Engineer: The target is a DUF4873 domain-containing protein from Streptomyces, possibly a single domain of it: MGRYNEQATMLIDGVAYPVHAKLEGYFESEETQSFSGKSRVRGHPVWGGTVQTNAQDLTWTIHNAEELILRAEDGREGPFTVSDDNGEGVLRIRGNGRAPFDI

The starting binder is a nanobody: QVQLVESGGGSVQAGGSLRLSCAASGVTYPIILMGWFRQAPGKQREFVAAISLIFNTPYYADSVKGRFTITRDNAKNTMYLQMDSLKPEDTAVYYCNALLKITSKRREQYWGQGTQVTVSS

Predicted complex (target, then binder):
């Protein structure tokens, strides 16, 4: 299981907002058929956690967003969706594709 | 046709209370977010409060936290803003806004025509 607990950038339809991200992730295990028989291969990434922002009044921006991207400190990016919002600037997120950090 | 109609505005003395209502009609797609913005003369429109219908979470601008309360009656597509401890700085036209989910990727916003709130010293 990979972990990320650093500063990051939340891109809301391409507009950058600084956040602090606390993330975890792993690859699902998938079974597949080959000439040599059944084997297990790396499945899709599963990642998520929380992002904390100090930006105010992002409620409409996030609810109206077509694309949410998390950019890690090293510049890697991963798409996500918001699964919960505590109303105090902490969002729970779920990855929707590649992870922006080592999992 | 989606229409948002505000009511409950008026004039009060500082320290008083008002309750605004926003009734949505003609809604054929789910509302996912409703809220209030306000605009004072010579100022830009600013966020006041919102309620997410996805997360069931209220949101408040710092300037109104602890004084205003947003609630919603799901059965009537009506949102309320209870405004207590009103200050002259709260004087503005208050606008209702609703965000509707049209498709998995498309949202549309609708605005009311506004209701005047005046708070005198």
């Amino acid at each position: 299981m990979g972990r990320y607990n650093e500063q990051a950038t939340m891109l809301i339809d391409g507009v950058a907002y600084p956040v602090h991200a606390k993330l975890e992730g792993y690859f699902e295990s998938e079974e597949t058929q080959s000439f040599s028989g059944k084997s297990r291969v790396r499945g899709h990434p599963v990642w998520g956690g929380t992002v904390q922002t100090n930006a105010q009044d992002l409620t409409w921006t996030i609810h109206n967003a077509e694309e949410l991207i998390l950019r890690a400190e090293d510049g890697r990016e991963g798409p996500f969706t918001v699964s919960d919002d505590n109303g105090e600037g902490v969002l729970r997120i779920r990855g929707n594709g590649r992870a922006p950090f080592d999992i | 046709q989606v229409q948002l109609v505000e009511s409950g505005g008026g004039s009060v003395q500082a320290g008083g209370s008002l309750r605004l209502s926003c009734a949505a009609s003609g809604v054929t797609y789910p509302i996912i977010l409703m809220g209030w913005f306000r605009q004072a003369p010579g100022k830009q429109r600013e966020f006041v409060a919102a309620i997410s219908l996805i997360f069931n979470t209220p949101y408040y601008a710092d300037s109104v936290k602890g004084r205003f309360t947003i609630t919603r009656d799901n059965a009537k597509n009506t949102m309320y803003l209870q405004m207590d401890s009103l200050k002259p700085e709260d004087t503005a036209v208050y606008y209702c806004n609703a965000l509707l989910k049209i498709t998995s990727k498309r949202r549309e916003q609708y605005w009311g025509q506004g209701t005047q709130v005046t708070v005198s010293s």

Where does it sit?

Analyst: Against a helix bearing target T59, W60, H63 and N64, and a strand from target V82 to D85. Binder framework residues join the CDR loops around target W60, while CDR2 reaches the strand. Numbering is sequential along each chain, not an antibody scheme. Every structure and binding outcome here is a computer prediction, not a measurement.

Engineer: The first step is S52R in binder CDR2, where the serine hydrogen-bonds to target H63. What happens?

Analyst: Computed binding goes down, so the starting design remains the current lead. The variant has no reliable placement on the target. Arginine is probably too long to make the serine's close-range bond.

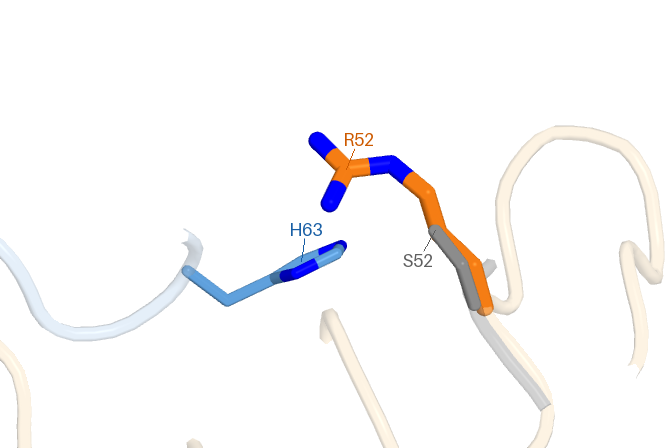
Binder S52R beside target H63, overlaid on the earlier pose, with the old side chain gray, the new one orange and the target blue. Dashes in these pictures mark polar contacts in a single prediction; the text follows the consensus of the predictions, so the two can differ.

Engineer: What about L33I with G35L in CDR1? Binder L33 rests against target T59, W60 and H63, while G35 only grazes W60.

Analyst: The modelled interface deteriorates, and the pair is dropped. The new contacts are uncertain. Altered branching at 33 or added bulk at 35 could disturb the fit around target W60, but this step cannot separate them.

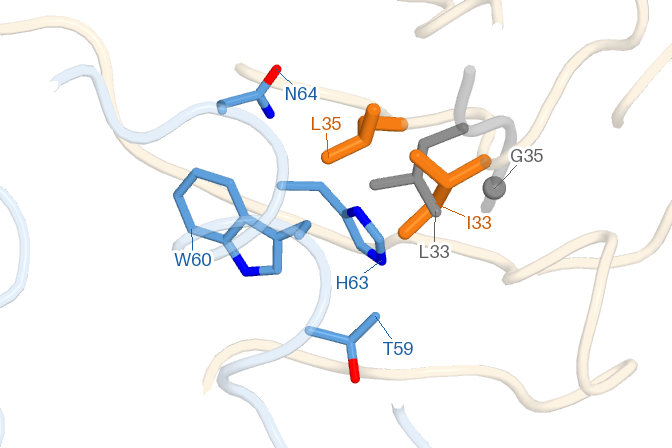
Binder L33I and G35L with target T59, W60, H63 and N64.

Engineer: In CDR3, binder N97 lies against target W60 and hydrogen-bonds to it, and binder L99 meets target H63 and N64. How do N97V and L99F fare together?

Analyst: They lower computed binding, and neither is kept. No dependable pose emerges. Valine cannot make a side-chain hydrogen bond and phenylalanine may crowd the helix, so either replacement could be responsible.

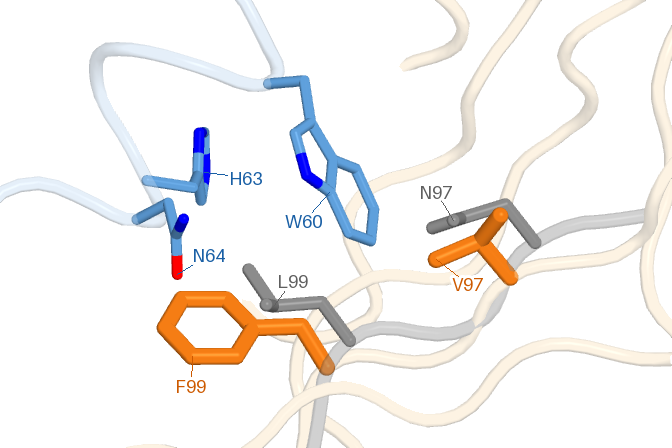
Binder N97V and L99F with target W60, H63 and N64.

Engineer: Take G35N alone, at the binder glycine that skims target W60.

Analyst: Computed binding is about level, and the current lead stays. The asparagine settles against target W60, but binder F37, F47 and A50 lose their contact with that ring. The gain and the losses may cancel.

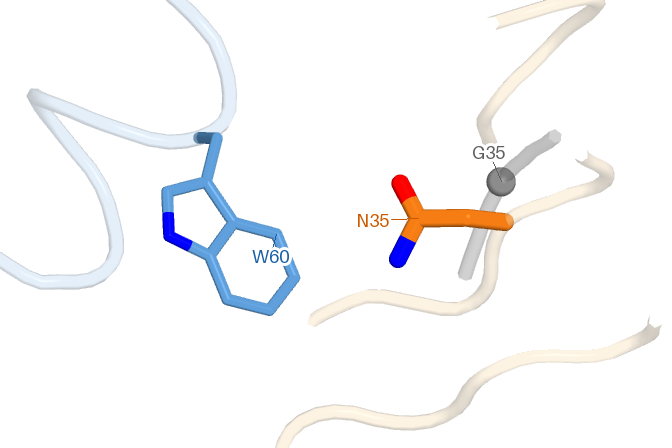
Binder G35N beside target W60.

Engineer: Binder I54 in CDR2 has only a glancing contact with target H63. What does I54L do?

Analyst: It makes no appreciable difference to the prediction and is not adopted. Leucine lies more fully against target H63, while binder F47 leaves target D57 and binder K65 loses its salt bridge to target E88. This looks like another even trade.

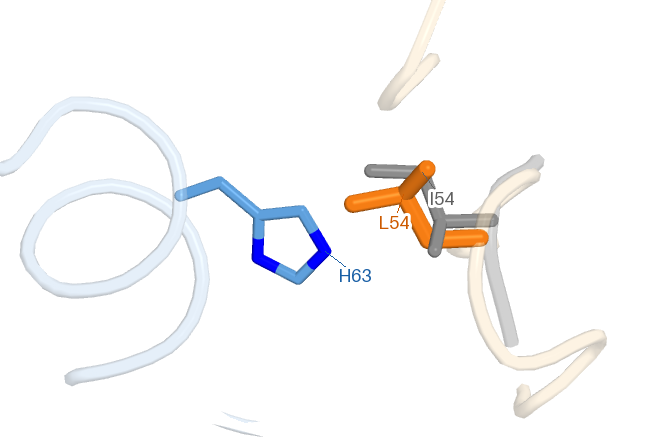
Binder I54L beside target H63.

Engineer: Its neighbour F55 covers target H63 and the strand residues V82, S83, D84 and D85. How about F55T?

Analyst: Computed binding falls, so phenylalanine stays. The variant cannot be positioned with confidence. A broad ring can span helix and strand, and threonine is presumably too small to do so.

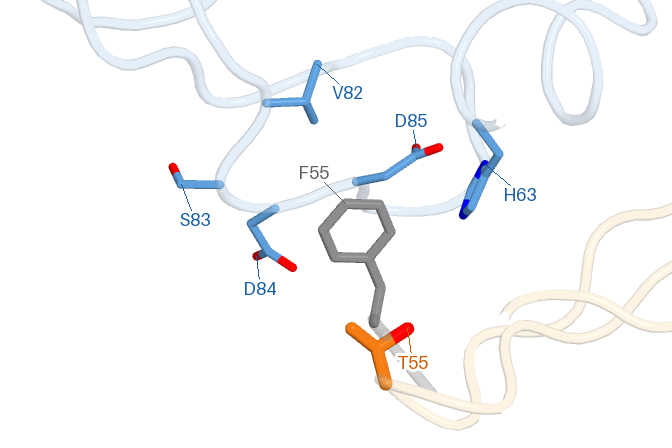
Binder F55T overlaid on the earlier pose, with target H63 and V82 to D85.

Engineer: And K105R in binder CDR3? The lysine hardly reaches target E66.

Analyst: The modelled interface holds steady, and the current lead is unchanged. Arginine leans on target E66 and forms a salt bridge with it. That pairing may earn little because water competes for charges on a loop.

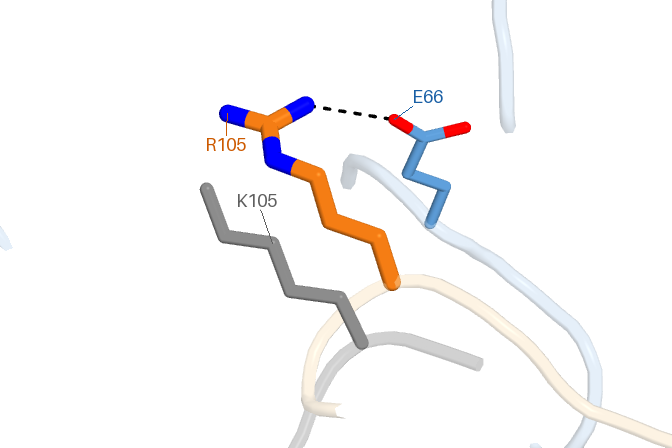
Binder K105R beside target E66.

Engineer: The next step combines N56D and T57K in CDR2. Binder N56 has no lasting target contact, and T57 hydrogen-bonds to the backbone of target D85.

Analyst: Computed binding goes up sharply, and this becomes the current lead. Binder K57 forms a salt bridge with target D84, while binder D56 still has no stable partner on the target. The hydrogen bond from binder Y59 shifts to the backbone of target D85, and binder D62 loses its bond to target Q56. A positive charge plausibly suits this acidic strand, though neither replacement can take the credit alone.

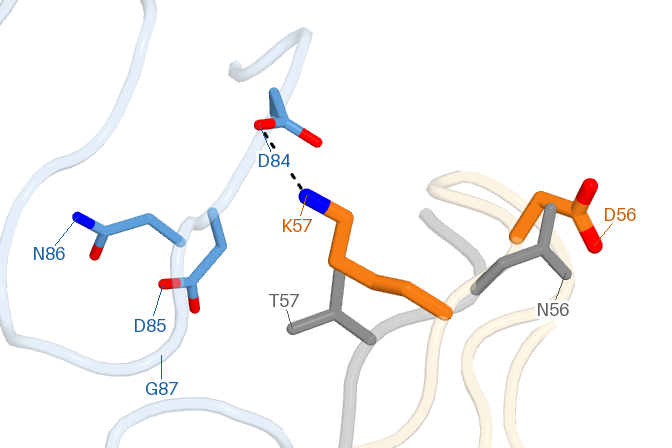
Binder N56D and T57K with target D84, D85, N86 and G87.

Engineer: On that background, what does F55S do to the binder, replacing the ring that spans target H63 and V82 to D85?

Analyst: The modelled interface deteriorates badly, and F55 is retained. Where the variant sits is unclear. As with threonine, a small polar side chain probably leaves bare the surface that the ring covers.

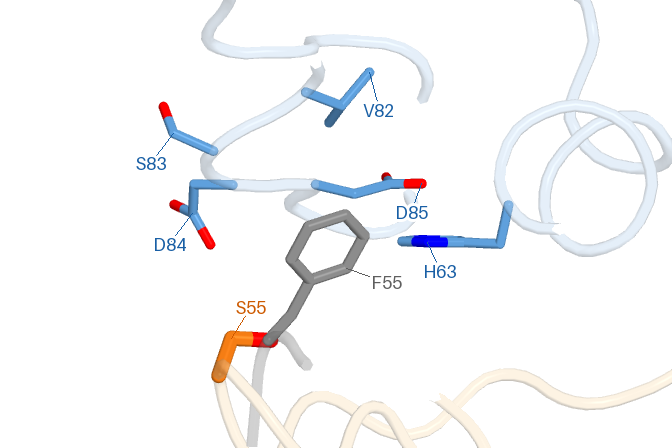
Binder F55S with target H63 and V82 to D85.

Engineer: Now L33G with G35L. Binder L33 contacts target T59, W60 and H63, and G35 just brushes W60.

Analyst: There is a large drop in computed binding, and both are discarded. Binder L35 does press against target W60, but G33 keeps only a faint touch on it, and binder F37 and N97 no longer fit closely against the ring. Bulk at 35 apparently cannot stand in for leucine at 33, and may itself displace neighbours.

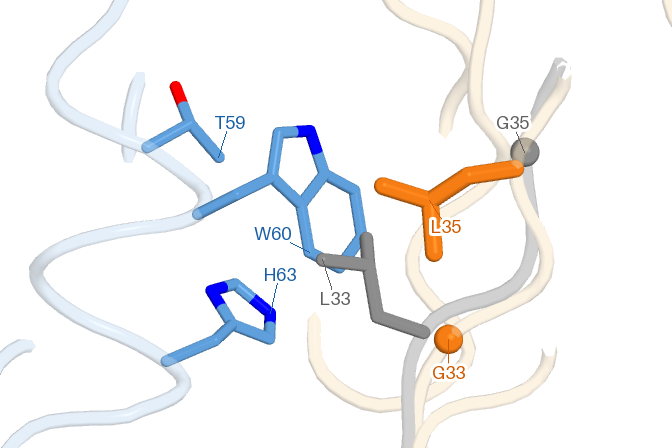
Binder L33G and G35L with target T59, W60 and H63.

Engineer: Binder Y59 in CDR2 nestles against target T59, D85 and G87 and hydrogen-bonds to the D85 backbone. What follows from Y59W?

Analyst: Computed binding goes down steeply, so tyrosine stays. No trustworthy pose is available. Tryptophan is still aromatic, but it is larger and lacks the hydroxyl, so it may spoil both the fit and the bond.

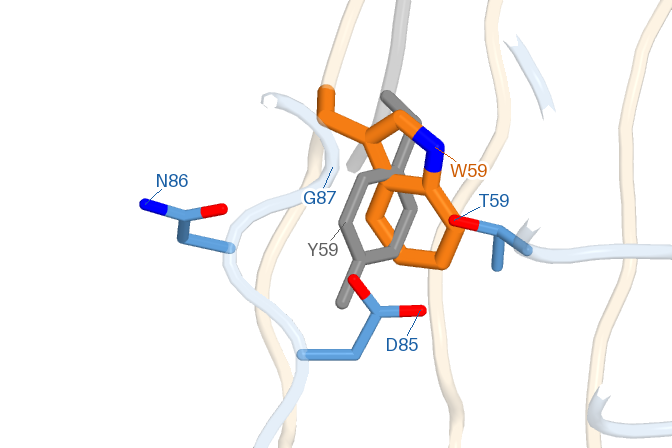
Binder Y59W with target T59, D85, N86 and G87.

Engineer: What about G35S, again at the binder glycine on the fringe of target W60?

Analyst: The modelled interface improves greatly, and S35 joins D56 and K57 in the current lead. Serine itself still only grazes target W60. Elsewhere, binder I32 gains contact with target H63 and binder Q109 with target W60, while binder N97 loses its close fit to that ring but keeps the hydrogen bond. A small side chain may nudge its neighbours into better positions, though the contacts do not fully explain so large a gain.

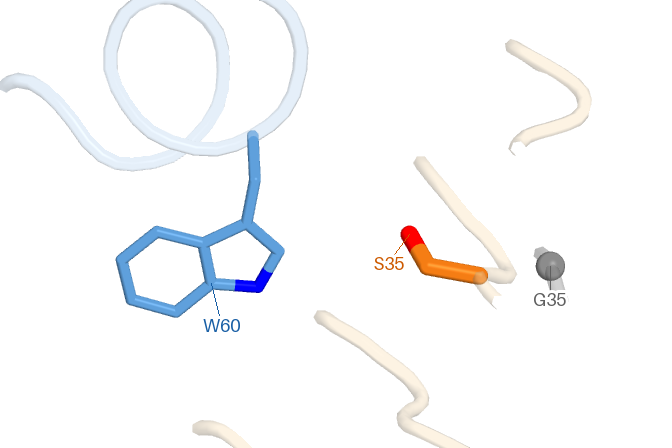
Binder G35S beside target W60.

Engineer: Consider Y59D, replacing the binder tyrosine that meets target T59, D85 and G87.

Analyst: Computed binding falls a long way, and the replacement is rejected. Its contacts cannot be assigned reliably. Aspartate removes the ring and brings a negative charge toward target D85, which probably repels it.

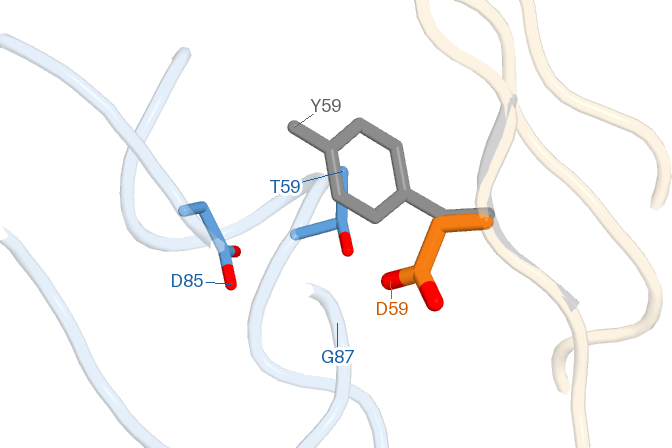
Binder Y59D overlaid on the earlier pose, with target T59, D85 and G87.

Engineer: And Y59N, with a neutral amide facing those same target residues?

Analyst: Here too the modelled interface deteriorates severely, leaving the current lead in place. The pose is again unresolved. Charge therefore seems an incomplete explanation: the tryptophan, aspartate and asparagine results together suggest a need for tyrosine's particular ring size and hydroxyl reach.

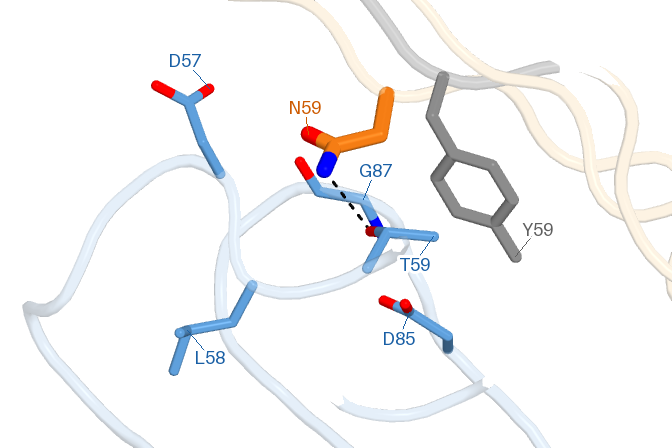
Binder Y59N with target D57, L58, T59, D85 and G87.

Engineer: How does I54S go, given the binder isoleucine's marginal contact with target H63?

Analyst: Computed binding is essentially unchanged, and isoleucine is kept. Serine touches target H63 just as lightly. With leucine and serine both tolerated, this position seems to contribute little.

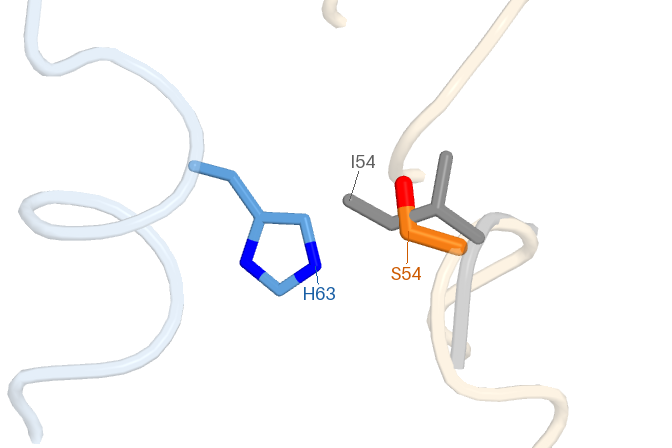
Binder I54S beside target H63.

Engineer: What does L33I do alone, where the binder leucine lies across target T59, W60 and H63?

Analyst: It sends computed binding far down, so leucine remains. Isoleucine reaches the same target residues, but binder L99 loses contact with target W60. Branching nearer the backbone may upset the fit around that ring, although the visible change is small for such a loss.

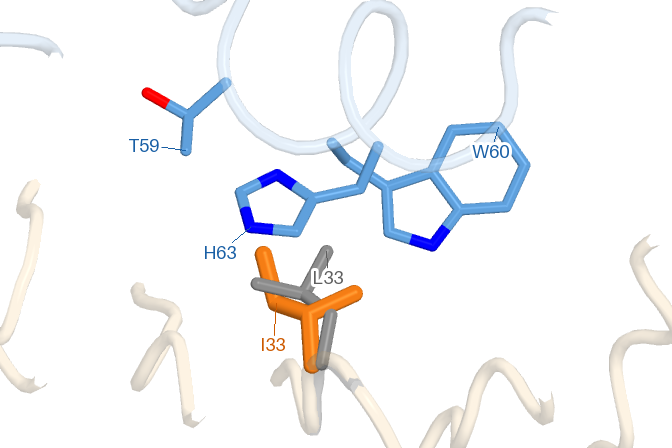
Binder L33I with target T59, W60 and H63.

Engineer: Next come K57T and L100V. Binder K57 has the salt bridge to target D84, and binder L100 in CDR3 has no persistent target contact.

Analyst: The modelled interface deteriorates greatly, and neither is carried forward. Threonine gives up the salt bridge and bonds to the backbone of target D85 again, and binder Y59 returns to its original bond with D85. Target W60 also loses its contact with binder F37 and its hydrogen bond with binder N97. This fits a useful role for the lysine, but L100V could contribute by shifting CDR3.

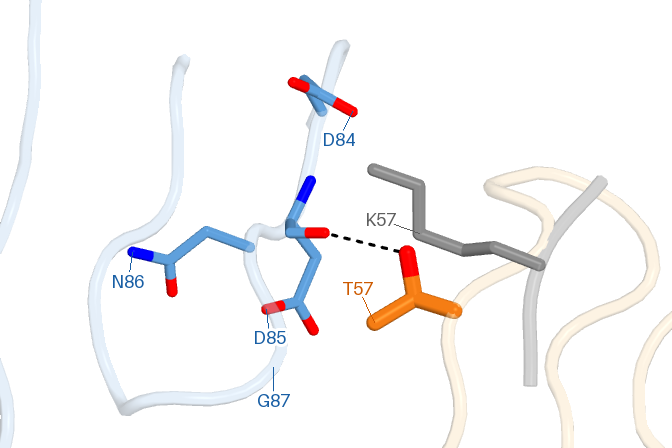
Binder K57T with target D84, D85, N86 and G87.

Engineer: What about I32P with L33W in CDR1? Binder I32 sits against target H63, and L33 against target T59, W60 and H63.

Analyst: Computed binding drops heavily, and the current lead stands. The prediction settles on no clear arrangement. Proline may distort the loop and tryptophan may overfill the space by the helix, but their effects cannot be told apart.

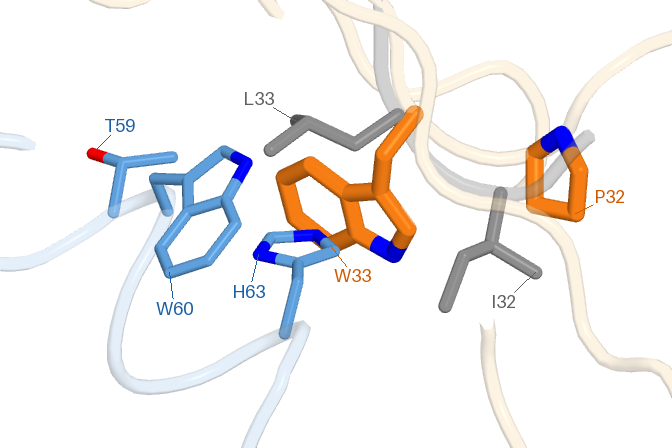
Binder I32P and L33W overlaid on the earlier pose, with target T59, W60 and H63.

Engineer: Which design comes out best overall?

Analyst: The one carrying G35S, N56D and T57K, with a confidently modelled interface and computed binding far above the start: QVQLVESGGGSVQAGGSLRLSCAASGVTYPIILMSWFRQAPGKQREFVAAISLIFDKPYYADSVKGRFTITRDNAKNTMYLQMDSLKPEDTAVYYCNALLKITSKRREQYWGQGTQVTVSS

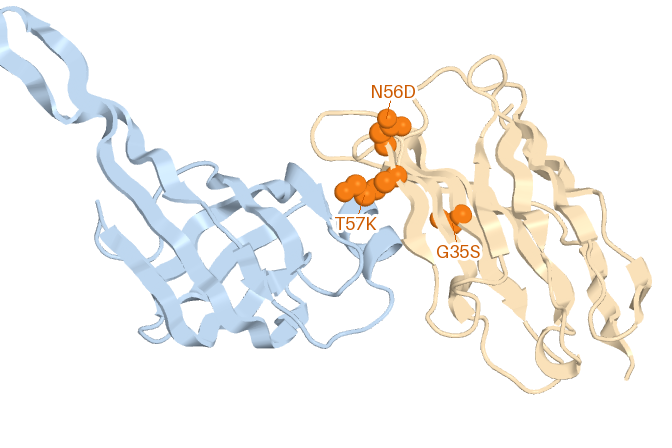
The whole final complex, with the target pale blue, the binder pale orange and the side chains that differ from the start as orange spheres.

Engineer: So what does this target want from a binder?

Analyst: The predictions favor a closely fitted surface around target W60 and H63. Binder I32, L33, F37, L99 and Q109 line this patch, with hydrogen bonds from binder N97 to W60, from S52 to H63 and from R107 to the H63 backbone. Leucine is preferred at binder position 33, even over isoleucine, and serine does best among the residues tried at 35 and 52.

Along the target's acidic strand, they favor binder phenylalanine at 55 to bridge helix and strand, and tyrosine at 59 to supply both a ring and a bond to the target D85 backbone. They also favor binder lysine at 57, facing target D84, in combination with aspartate at 56.

Binder position 54 appears tolerant, and an added salt bridge from 105 brings no predicted gain. The changes to avoid, on these predictions, are arginine at binder position 52, small polar residues at 55, departures from tyrosine at 59, and reshaping the leucine at 33. The paired replacements that put leucine at 35, or valine at 97 with phenylalanine at 99, are disfavored too.